Mutating a minibinder against the transposase RayT

The target is the REP element-mobilizing transposase RayT from Bacillaceae.

Target sequence: MVRPNRIWSPEHFHHVVSRGNWRANLFEEDLDFISFLNILDYSHRSTNLEIASYCLMSNHYHLLLRSQEVSLSKVMRKINKSYADYYNKKYEVSGHLFEERFFSKPIYELYGLLEVSRYIHMNPVEANIAAAPQNYRWSSFSYYYFPRKKYPPFINLTPITELFSGQNLNKQKQQYCSWMIKKLEIENLASK

Starting binder sequence: MTFSELMDSDDWEELAAARGYEPHDDNEPDDDDGPFGTNEANTRAALTPSDEFARFVREVLLA

Backbone model:
């Protein structure tokens, strides 16, 4: 069901994107990425925020999240302000680290959830900074890809994995990753 | 156009809107004393790792 002019839908996942002001880098070193992930963990613990996927690129980030208890704007403002305060203090700069606005799109259909997760996880390959999506440290794809990999406390694999019929979580992860790889192969053939 | 190319564009807001993404103005004032406020105490809390997250960092991200 489509609802006009709804900015925040508590029951649905959203694809959220945010960019550095003037395309400035958000992350200069490993500790910057880790600090941002720590802020995601705090947001999860504070608000029961659900995060199914993320990708942290040098000058922007993607989140696939559902916020049932707190408005999307409040959650995102806290995330961006906390990280901007960290960044500005560490690098001894002032000003607005992020663009004034972030962008979101609610995902009403289950196939849309899969497609958005793929867009997020494939971003490092599209940007030519990783040869394969599982090789990028600062995205959530490796938690889906490797059978016994530990993942952060704030990640919820279930909204994506339960869309597959596998008998257990690891089989469902394999099905997701097979779907991802098959889609990539089709696109590579189409581009030739 | 890939998402990476979109995010590097000067027109990214227009391109995002064309794909059905909606802007959110995150400059609105908040209640600085609430748990989602931006006061110094809440900011320090957001930057303090939980034990579980610190373990994840040590064992997975920095291993």
């Amino acid at each position: 069901m489509v609802r006009p002019n709804r900015i925040w839908s508590p029951e649905h996942f959203h694809h959220v994107v945010s960019r550095g002001n003037w395309r400035a880098n958000l992350f200069e070193e490993d500790l910057d990425f880790i600090s941002f992930l720590n802020i995601l963990d705090y947001s999860h613990r504070s608000t029961n925020l659900e995060i199914a996927s993320y990708c942290l690129m040098s000058n922007h980030y993607h989140l696939l999240l559902r916020s049932q208890e707190v408005s999307l704007s409040k959650v995102m403002r806290k995330i961006n302000k906390s990280y901007a305060d960290y960044y500005n203090k560490k690098y001894e700069v002032s000003g607005h680290l992020f663009e004034e606005r972030f962008f979101s799109k609610p995902i009403y259909e289950l196939y849309g959830l899969l497609e958005v997760s793929r867009y997020i996880h494939m971003n490092p390959v599209e940007a030519n900074i990783a040869a394969a999506p599982q090789n990028y440290r600062w995205s959530s794809f490796s938690y889906y890809y490797f059978p016994r990999k530990k993942y952060p406390p704030f990640i919820n694999l279930t909204p994506i994995t339960e869309l597959f019929s596998g008998q257990n979580l690891n089989k469902q992860k394999q099905q997701y990753c097979s779907w991802m790889i098959k889609k990539l192969e089709i696109e590579n053939l189409a581009s030739k | 156009m890939t998402f990476s190319e979109l995010m590097d564009s000067d027109d990214w807001e227009e391109l995002a809107a064309a794909r059905g993404y909606e802007p959110h103005d995150d400059n609105e004032p908040d209640d600085d004393d609430g748990p989602f406020g931006t006061n110094e105490a809440n900011t320090r809390a957001a930057l303090t790792p939980s034990d579980e997250f610190a373990r994840f960092v040590r064992e997975v991200l920095l291993a």

Every structure and every change in binding described here is computed, not measured.

Problem: I hope you don't mind my asking, but does aspartate in place of the binder's Asn27 reduce its predicted hold on the target?

Solution: No, the predicted hold is about the same. This loop asparagine only brushes target Glu100, and the aspartate only brushes target Arg3, so the new charge probably has little to work with. The starting design remains the reference, the best design so far, on which each step is made and judged.

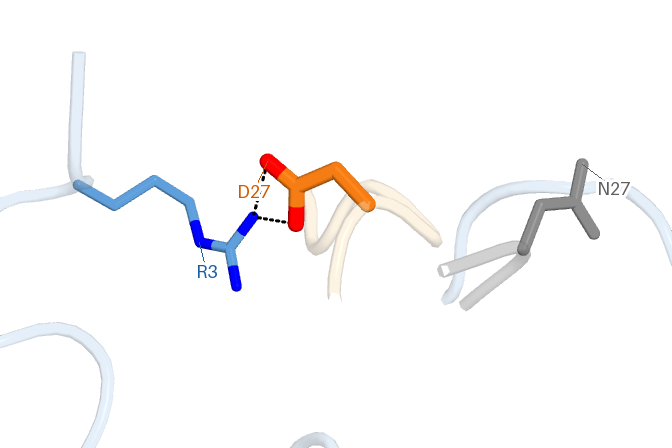
Aspartate (orange) in place of Asn27 (gray, from the old binder laid onto the new pose), with target Arg3 in blue. The close-ups each come from a single predicted structure, whose polar contacts are dashed; the text counts only contacts that most of the models share.

Problem: Should asparagine in place of Asp8, with leucine in place of Asp26, be considered a gain-of-binding variant?

Solution: Yes, it is predicted to gain binding. In the first helix, Asn8 keeps a backbone hydrogen bond to target Arg23 and adds a hydrogen bond to target Asn59. Loop residue Leu26 retains the backbone pairing with target Glu100 and the contact with Phe102, and now also nestles against the target's Arg77, Asn80, Glu100 and Arg101. The carbon stems of these polar side chains may suit leucine, though neither mutation is tested alone. Both enter the reference.

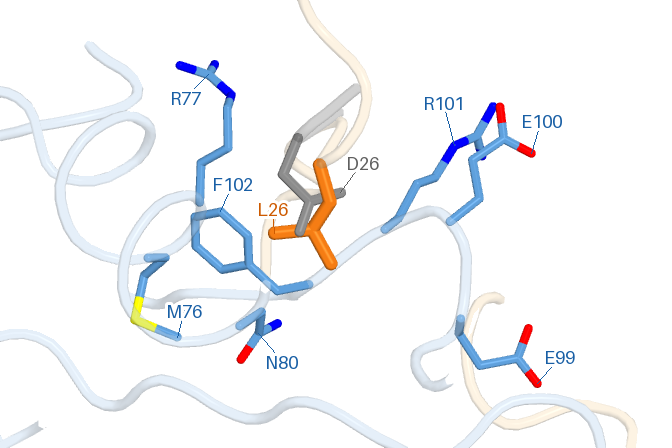
Leucine in place of Asp26, with target Arg77, Asn80, Glu100, Arg101 and Phe102.

Problem: Tighter or looser binding after asparagine in place of Ser4?

Solution: Neither, really, in the prediction. Serine in the first helix scarcely reaches the target, whereas asparagine hydrogen-bonds to target Asn123 and leans on Ala127. Binder Thr2 meanwhile loses contact with target Glu126, perhaps offsetting this. The reference stays.

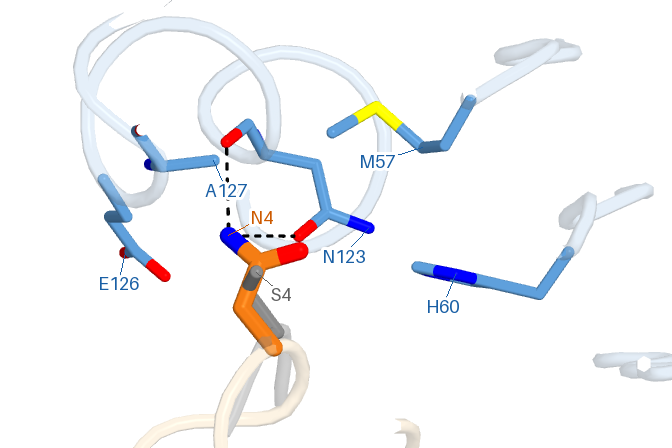
Asparagine in place of Ser4, with target Asn123, Glu126 and Ala127.

Problem: What does isoleucine in place of Thr43 do to the binder's predicted affinity?

Solution: Raises it. Threonine in the third helix rests against target Asp85, while isoleucine also reaches target Lys81 and Ser82. Both side chains branch near the backbone, but isoleucine is larger and nonpolar, and probably covers this face of the target helix more fully. Ile43 joins the reference.

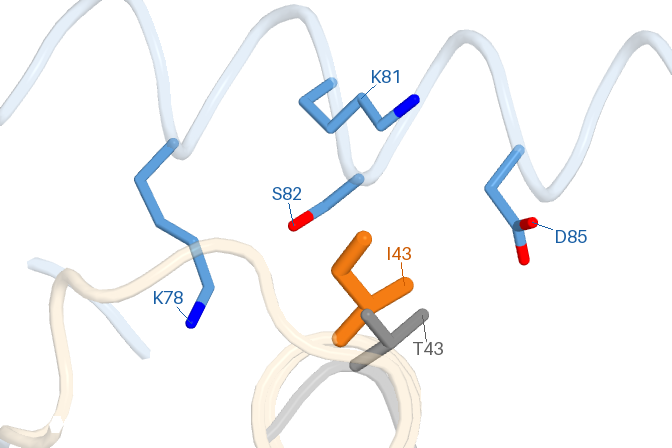
Isoleucine in place of Thr43, with target Lys78, Lys81, Ser82 and Asp85.

Problem: Consider glutamate in place of Gly20, with tryptophan in place of Leu26. Does the pair raise, lower, or preserve binding?

Solution: It lowers predicted binding. Loop position 20 only grazes target Ser104 and Lys105 either way. Trp26 keeps leucine's partners, adds target Lys81 and Phe98, and hydrogen-bonds to the target backbone at Glu99 and Glu100, so its contacts do not explain the loss. The large ring may strain its loop, or position 20 may need glycine's flexibility. Neither mutation is kept.

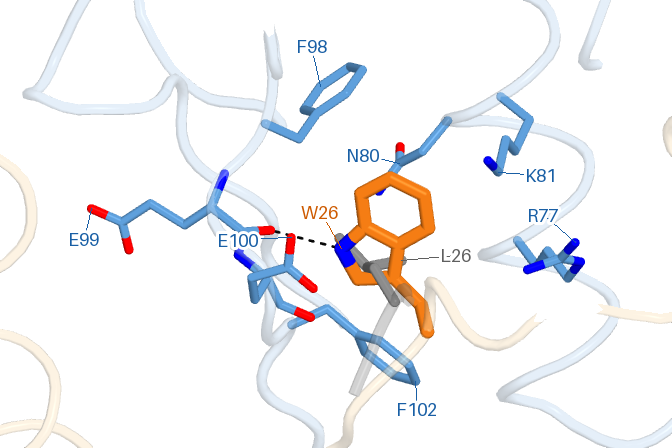
Tryptophan in place of Leu26, with target Arg77, Lys81, Phe98, Glu100 and Phe102.

Problem: What verdict would you give tyrosine in place of Trp12, with glutamine in place of the binder's Arg19?

Solution: Unfavourable; predicted binding goes down. Trp12 in the second helix lies against target Arg19, Glu99 and Phe103, and the smaller tyrosine loses Glu99. Gln19, in the same helix, keeps the backbone hydrogen bond to target Lys105 but gives up a positive charge. Reduced aromatic coverage is a plausible cause, though either mutation could contribute. The reference is unchanged.

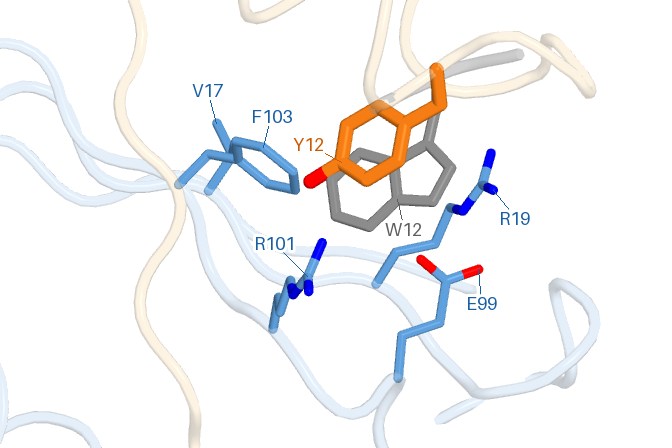
Tyrosine in place of Trp12, with target Arg19, Glu99 and Phe103.

Problem: Does tyrosine in place of Ala46, with histidine in place of Leu47, reduce how well the binder holds on?

Solution: Yes, the predicted hold is reduced. In the third helix, Ala46 sits against target Tyr42, while tyrosine spreads to target Ile39, Ser43, Lys78 and Ser82 as well. His47 keeps target Tyr86 but trades leucine's contact with Ile39 for contact and a hydrogen bond with Ser82. Binder Pro35 also loses contacts. Crowding, or a polar ring on a hydrophobic patch, may be responsible. Both mutations are dropped.

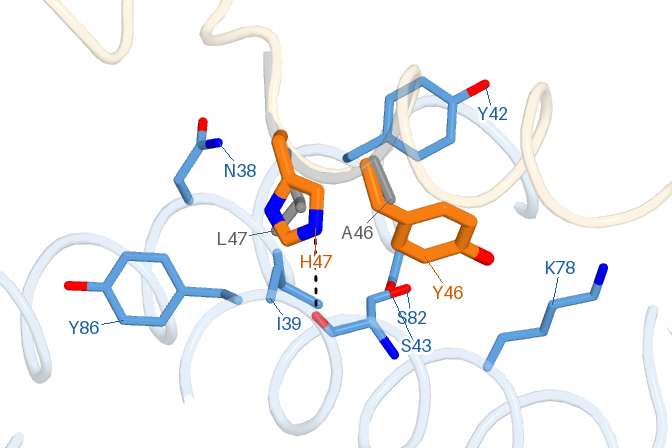
Tyrosine in place of Ala46 and histidine in place of Leu47, with target Ile39, Tyr42, Ser82 and Tyr86.

Problem: Should leucine in place of Ser4, with valine in place of Pro23, count as a gain-of-binding variant?

Solution: No, it is predicted to lose binding. Leu4 settles against target Ala127, which serine only skims. In the binder's strand, Pro23 touches target Phe103, whereas valine meets Arg101 instead. Target Phe103 also loses binder Glu13 and gains binder Phe3 and Leu6. This reshuffling may be costly, but cannot be assigned to one mutation. The reference stands.

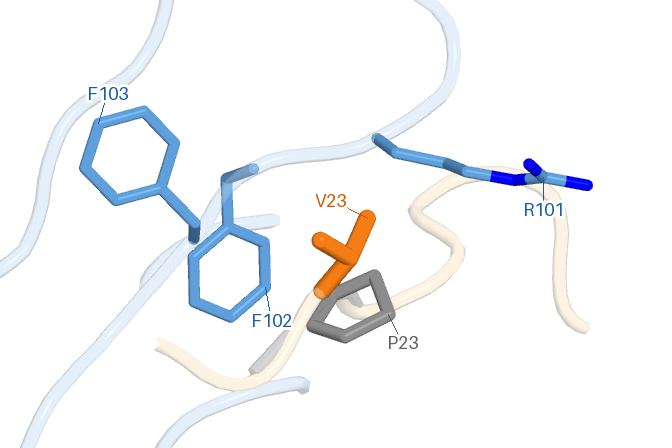
Valine in place of Pro23, with target Arg101, Phe102 and Phe103.

Problem: Tighter or looser after methionine in place of Glu22 and glycine in place of Ala46?

Solution: Looser, as modelled. Met22 preserves the strand's backbone pairing with target Ser104 and adds contact with target Ile7. Gly46 gives up alanine's fit against target Tyr42 and its backbone hydrogen bond to Asn38, while binder Leu47 loses target Tyr86. Glycine also tends to destabilize helices, making it the likelier, though unproven, cause. Neither mutation is carried forward.

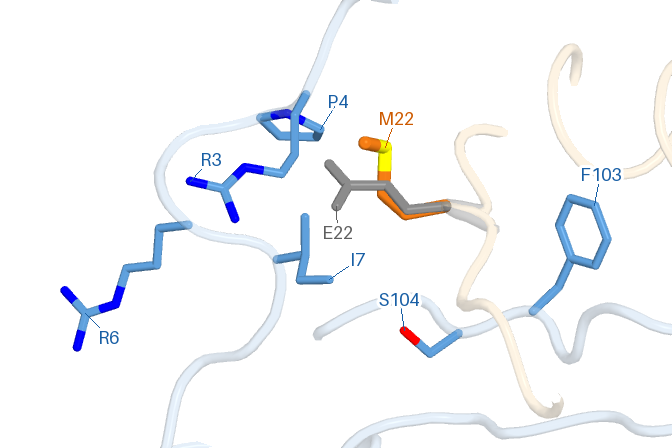
Methionine in place of Glu22, with target Ile7, Phe103 and Ser104.

Problem: What does tryptophan in place of Phe3, with aspartate in place of Ser4, do to predicted affinity?

Solution: Raises it. Phe3 in the first helix touches target His15 and His62; tryptophan keeps both and extends to Val17 and Tyr119, suggesting that the broader ring fills this largely aromatic site better. Asp4 sits closer to target Ala127 than serine does and forms a backbone hydrogen bond to target Asn123. This step cannot separate their effects, and both enter the reference.

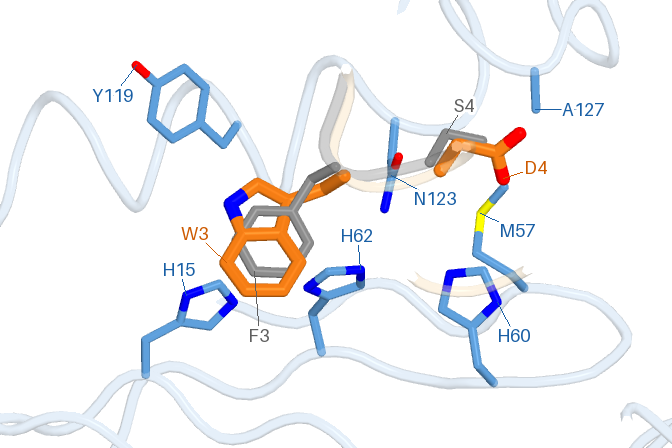
Tryptophan in place of Phe3 and aspartate in place of Ser4, with target His15, His62, Tyr119, Asn123 and Ala127.

Problem: Consider arginine in place of Met7. Does it raise, lower, or preserve binding?

Solution: It lowers predicted binding by a wide margin. Methionine in the first helix lies against target Val17 and His60. Arginine keeps the backbone hydrogen bond to target Arg19 but leaves both of those partners for Asn59, which loses its hydrogen bond with binder Asn8. The site appears to want a nonpolar chain, and a positive charge near target Arg19 may add to the cost. The reference keeps Met7.

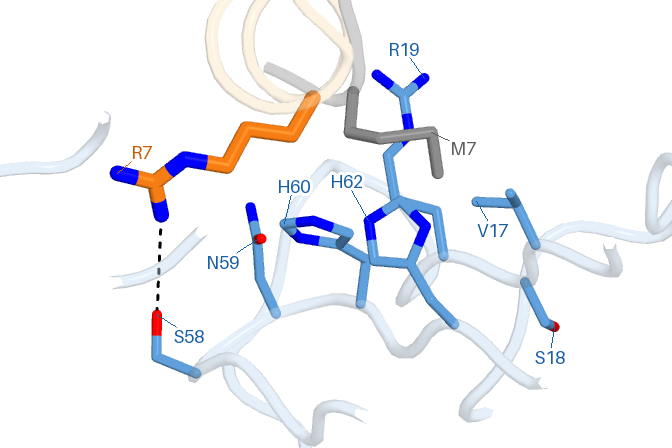
Arginine in place of Met7, with target Val17, Arg19, Asn59 and His60.

Problem: What verdict would you give isoleucine in place of Glu13, with aspartate in place of Gly37?

Solution: Unfavourable; computed binding goes down. In the second helix, Ile13 still touches target Phe103 and removes a like-charge encounter with target Glu99, but forfeits the salt bridge to Arg101. Loop residue Asp37 keeps glycine's backbone hydrogen bond to target Lys78, although binder Pro35 loses its own. The missing salt bridge or a disturbed loop could explain the result. The pair is set aside.

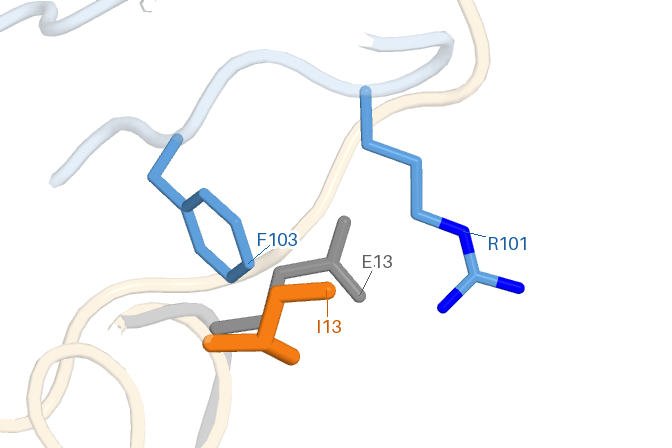
Isoleucine in place of Glu13, with target Arg101 and Phe103.

Problem: Does glutamate in place of Ala45 reduce the binder's hold?

Solution: No, the predicted hold is essentially unaffected. Either side chain touches target Tyr42 from the third helix, and the extra length and charge find no new partner. The reference retains alanine.

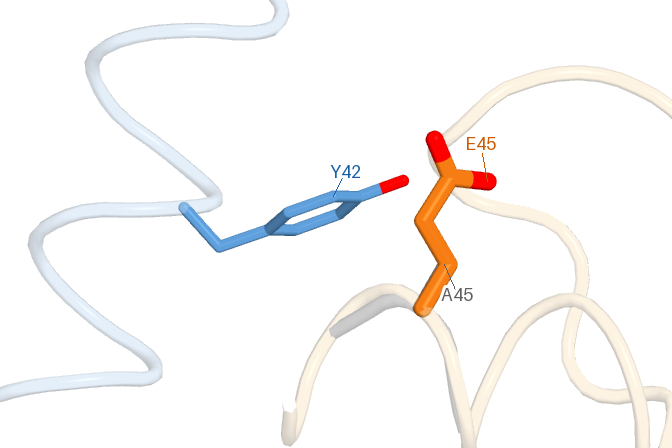
Glutamate in place of Ala45, with target Tyr42.

Problem: Is asparagine in place of Met7, with phenylalanine in place of Glu13, a gain-of-binding variant?

Solution: No, it loses predicted binding. Asn7 stays against target His60 and hydrogen-bonds to it, but no longer reaches Val17. Phe13 lies against target Arg101 and Phe103 without glutamate's salt bridge. Both losses echo earlier steps at these positions, so either may matter. The reference does not change.

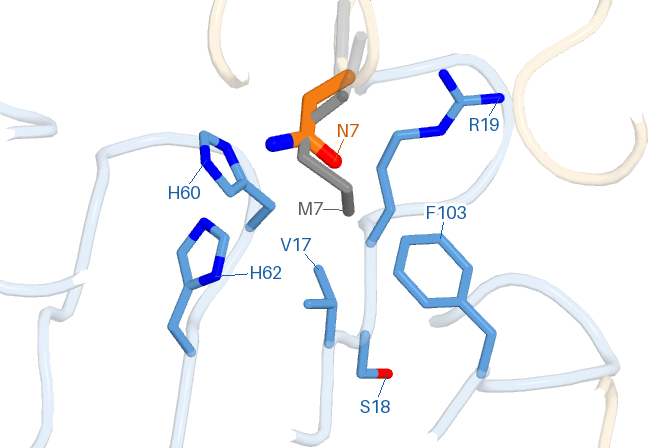
Asparagine in place of Met7, with target Val17, Arg19 and His60.

Problem: Tighter or looser binding after asparagine in place of Asp4?

Solution: Neither, really, as computed. Asparagine keeps contact with target Ala127 and loses the backbone hydrogen bond to Asn123. Since asparagine performs like both serine and aspartate here, Trp3 probably supplies the gain in the earlier paired step. Asp4 stays in the reference.

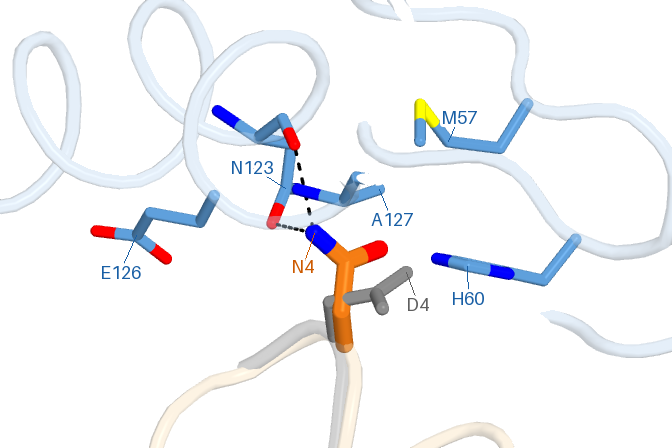
Asparagine in place of Asp4, with target Asn123, Glu126 and Ala127.

Problem: What does tryptophan in place of Phe56 do to affinity?

Solution: Nothing meaningful; predicted affinity holds steady. Phenylalanine in the fourth helix already meets target Tyr143, Tyr151, Pro152 and Pro153. Tryptophan also touches target Lys150 and hydrogen-bonds to its backbone, but the smaller ring seems sufficient. The reference keeps Phe56.

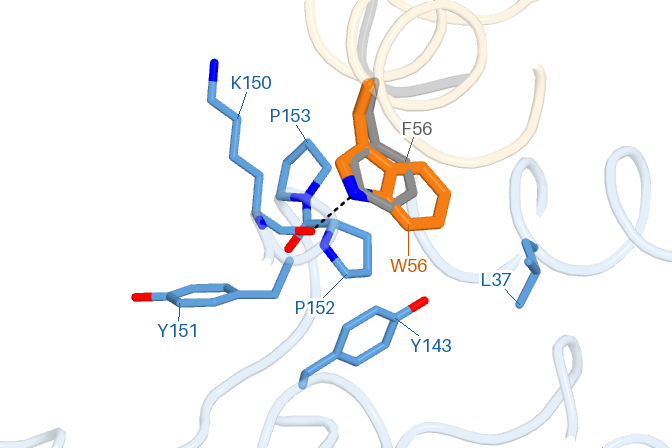
Tryptophan in place of Phe56, with target Tyr143, Lys150, Tyr151, Pro152 and Pro153.

The best design in the series carries Trp3, Asp4, Asn8, Leu26 and Ile43. It is predicted to bind far better than the start, with a confidently modelled interface.

Final binder sequence: MTWDELMNSDDWEELAAARGYEPHDLNEPDDDDGPFGTNEANIRAALTPSDEFARFVREVLLA

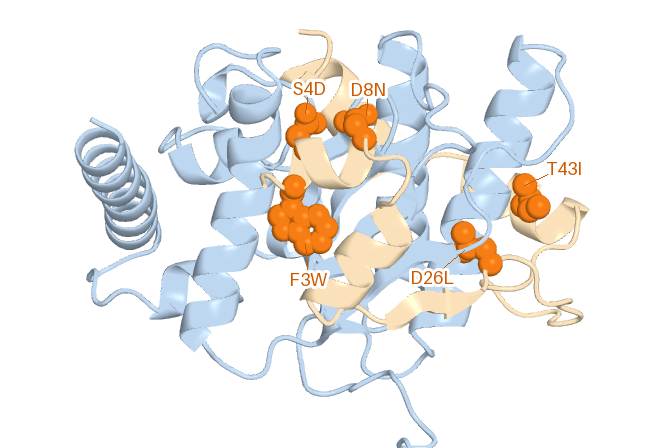
The whole final complex, with the target pale blue, the binder pale orange and the side chains that differ from the start as orange spheres.

The predictions favour a broad aromatic ring at binder position 3, against target His15, Val17, His62 and Tyr119. Single mutations give the clearest support for methionine at 7, against target Val17 and His60, and isoleucine at 43, against target Ser82 and Asp85. Paired mutations suggest, less surely, asparagine at 8, tryptophan at 12, a salt-bridging glutamate at 13, proline at 23, leucine at 26 and 47, and alanine at 46. Position 4 accepts small polar residues, 45 takes alanine or glutamate, and 56 takes phenylalanine or tryptophan.

Above all, the predictions argue against arginine at 7. They also caution against a smaller ring at 12, nonpolar replacements at 13, bulky rings at 26 or 46, glycine at 46, and acidic replacements for the loop glycines at 20 and 37, though each is seen only in a pair. Extra contacts alone do not ensure better predicted binding; what this target seems to reward is nonpolar surface that fits while leaving the existing anchors in place.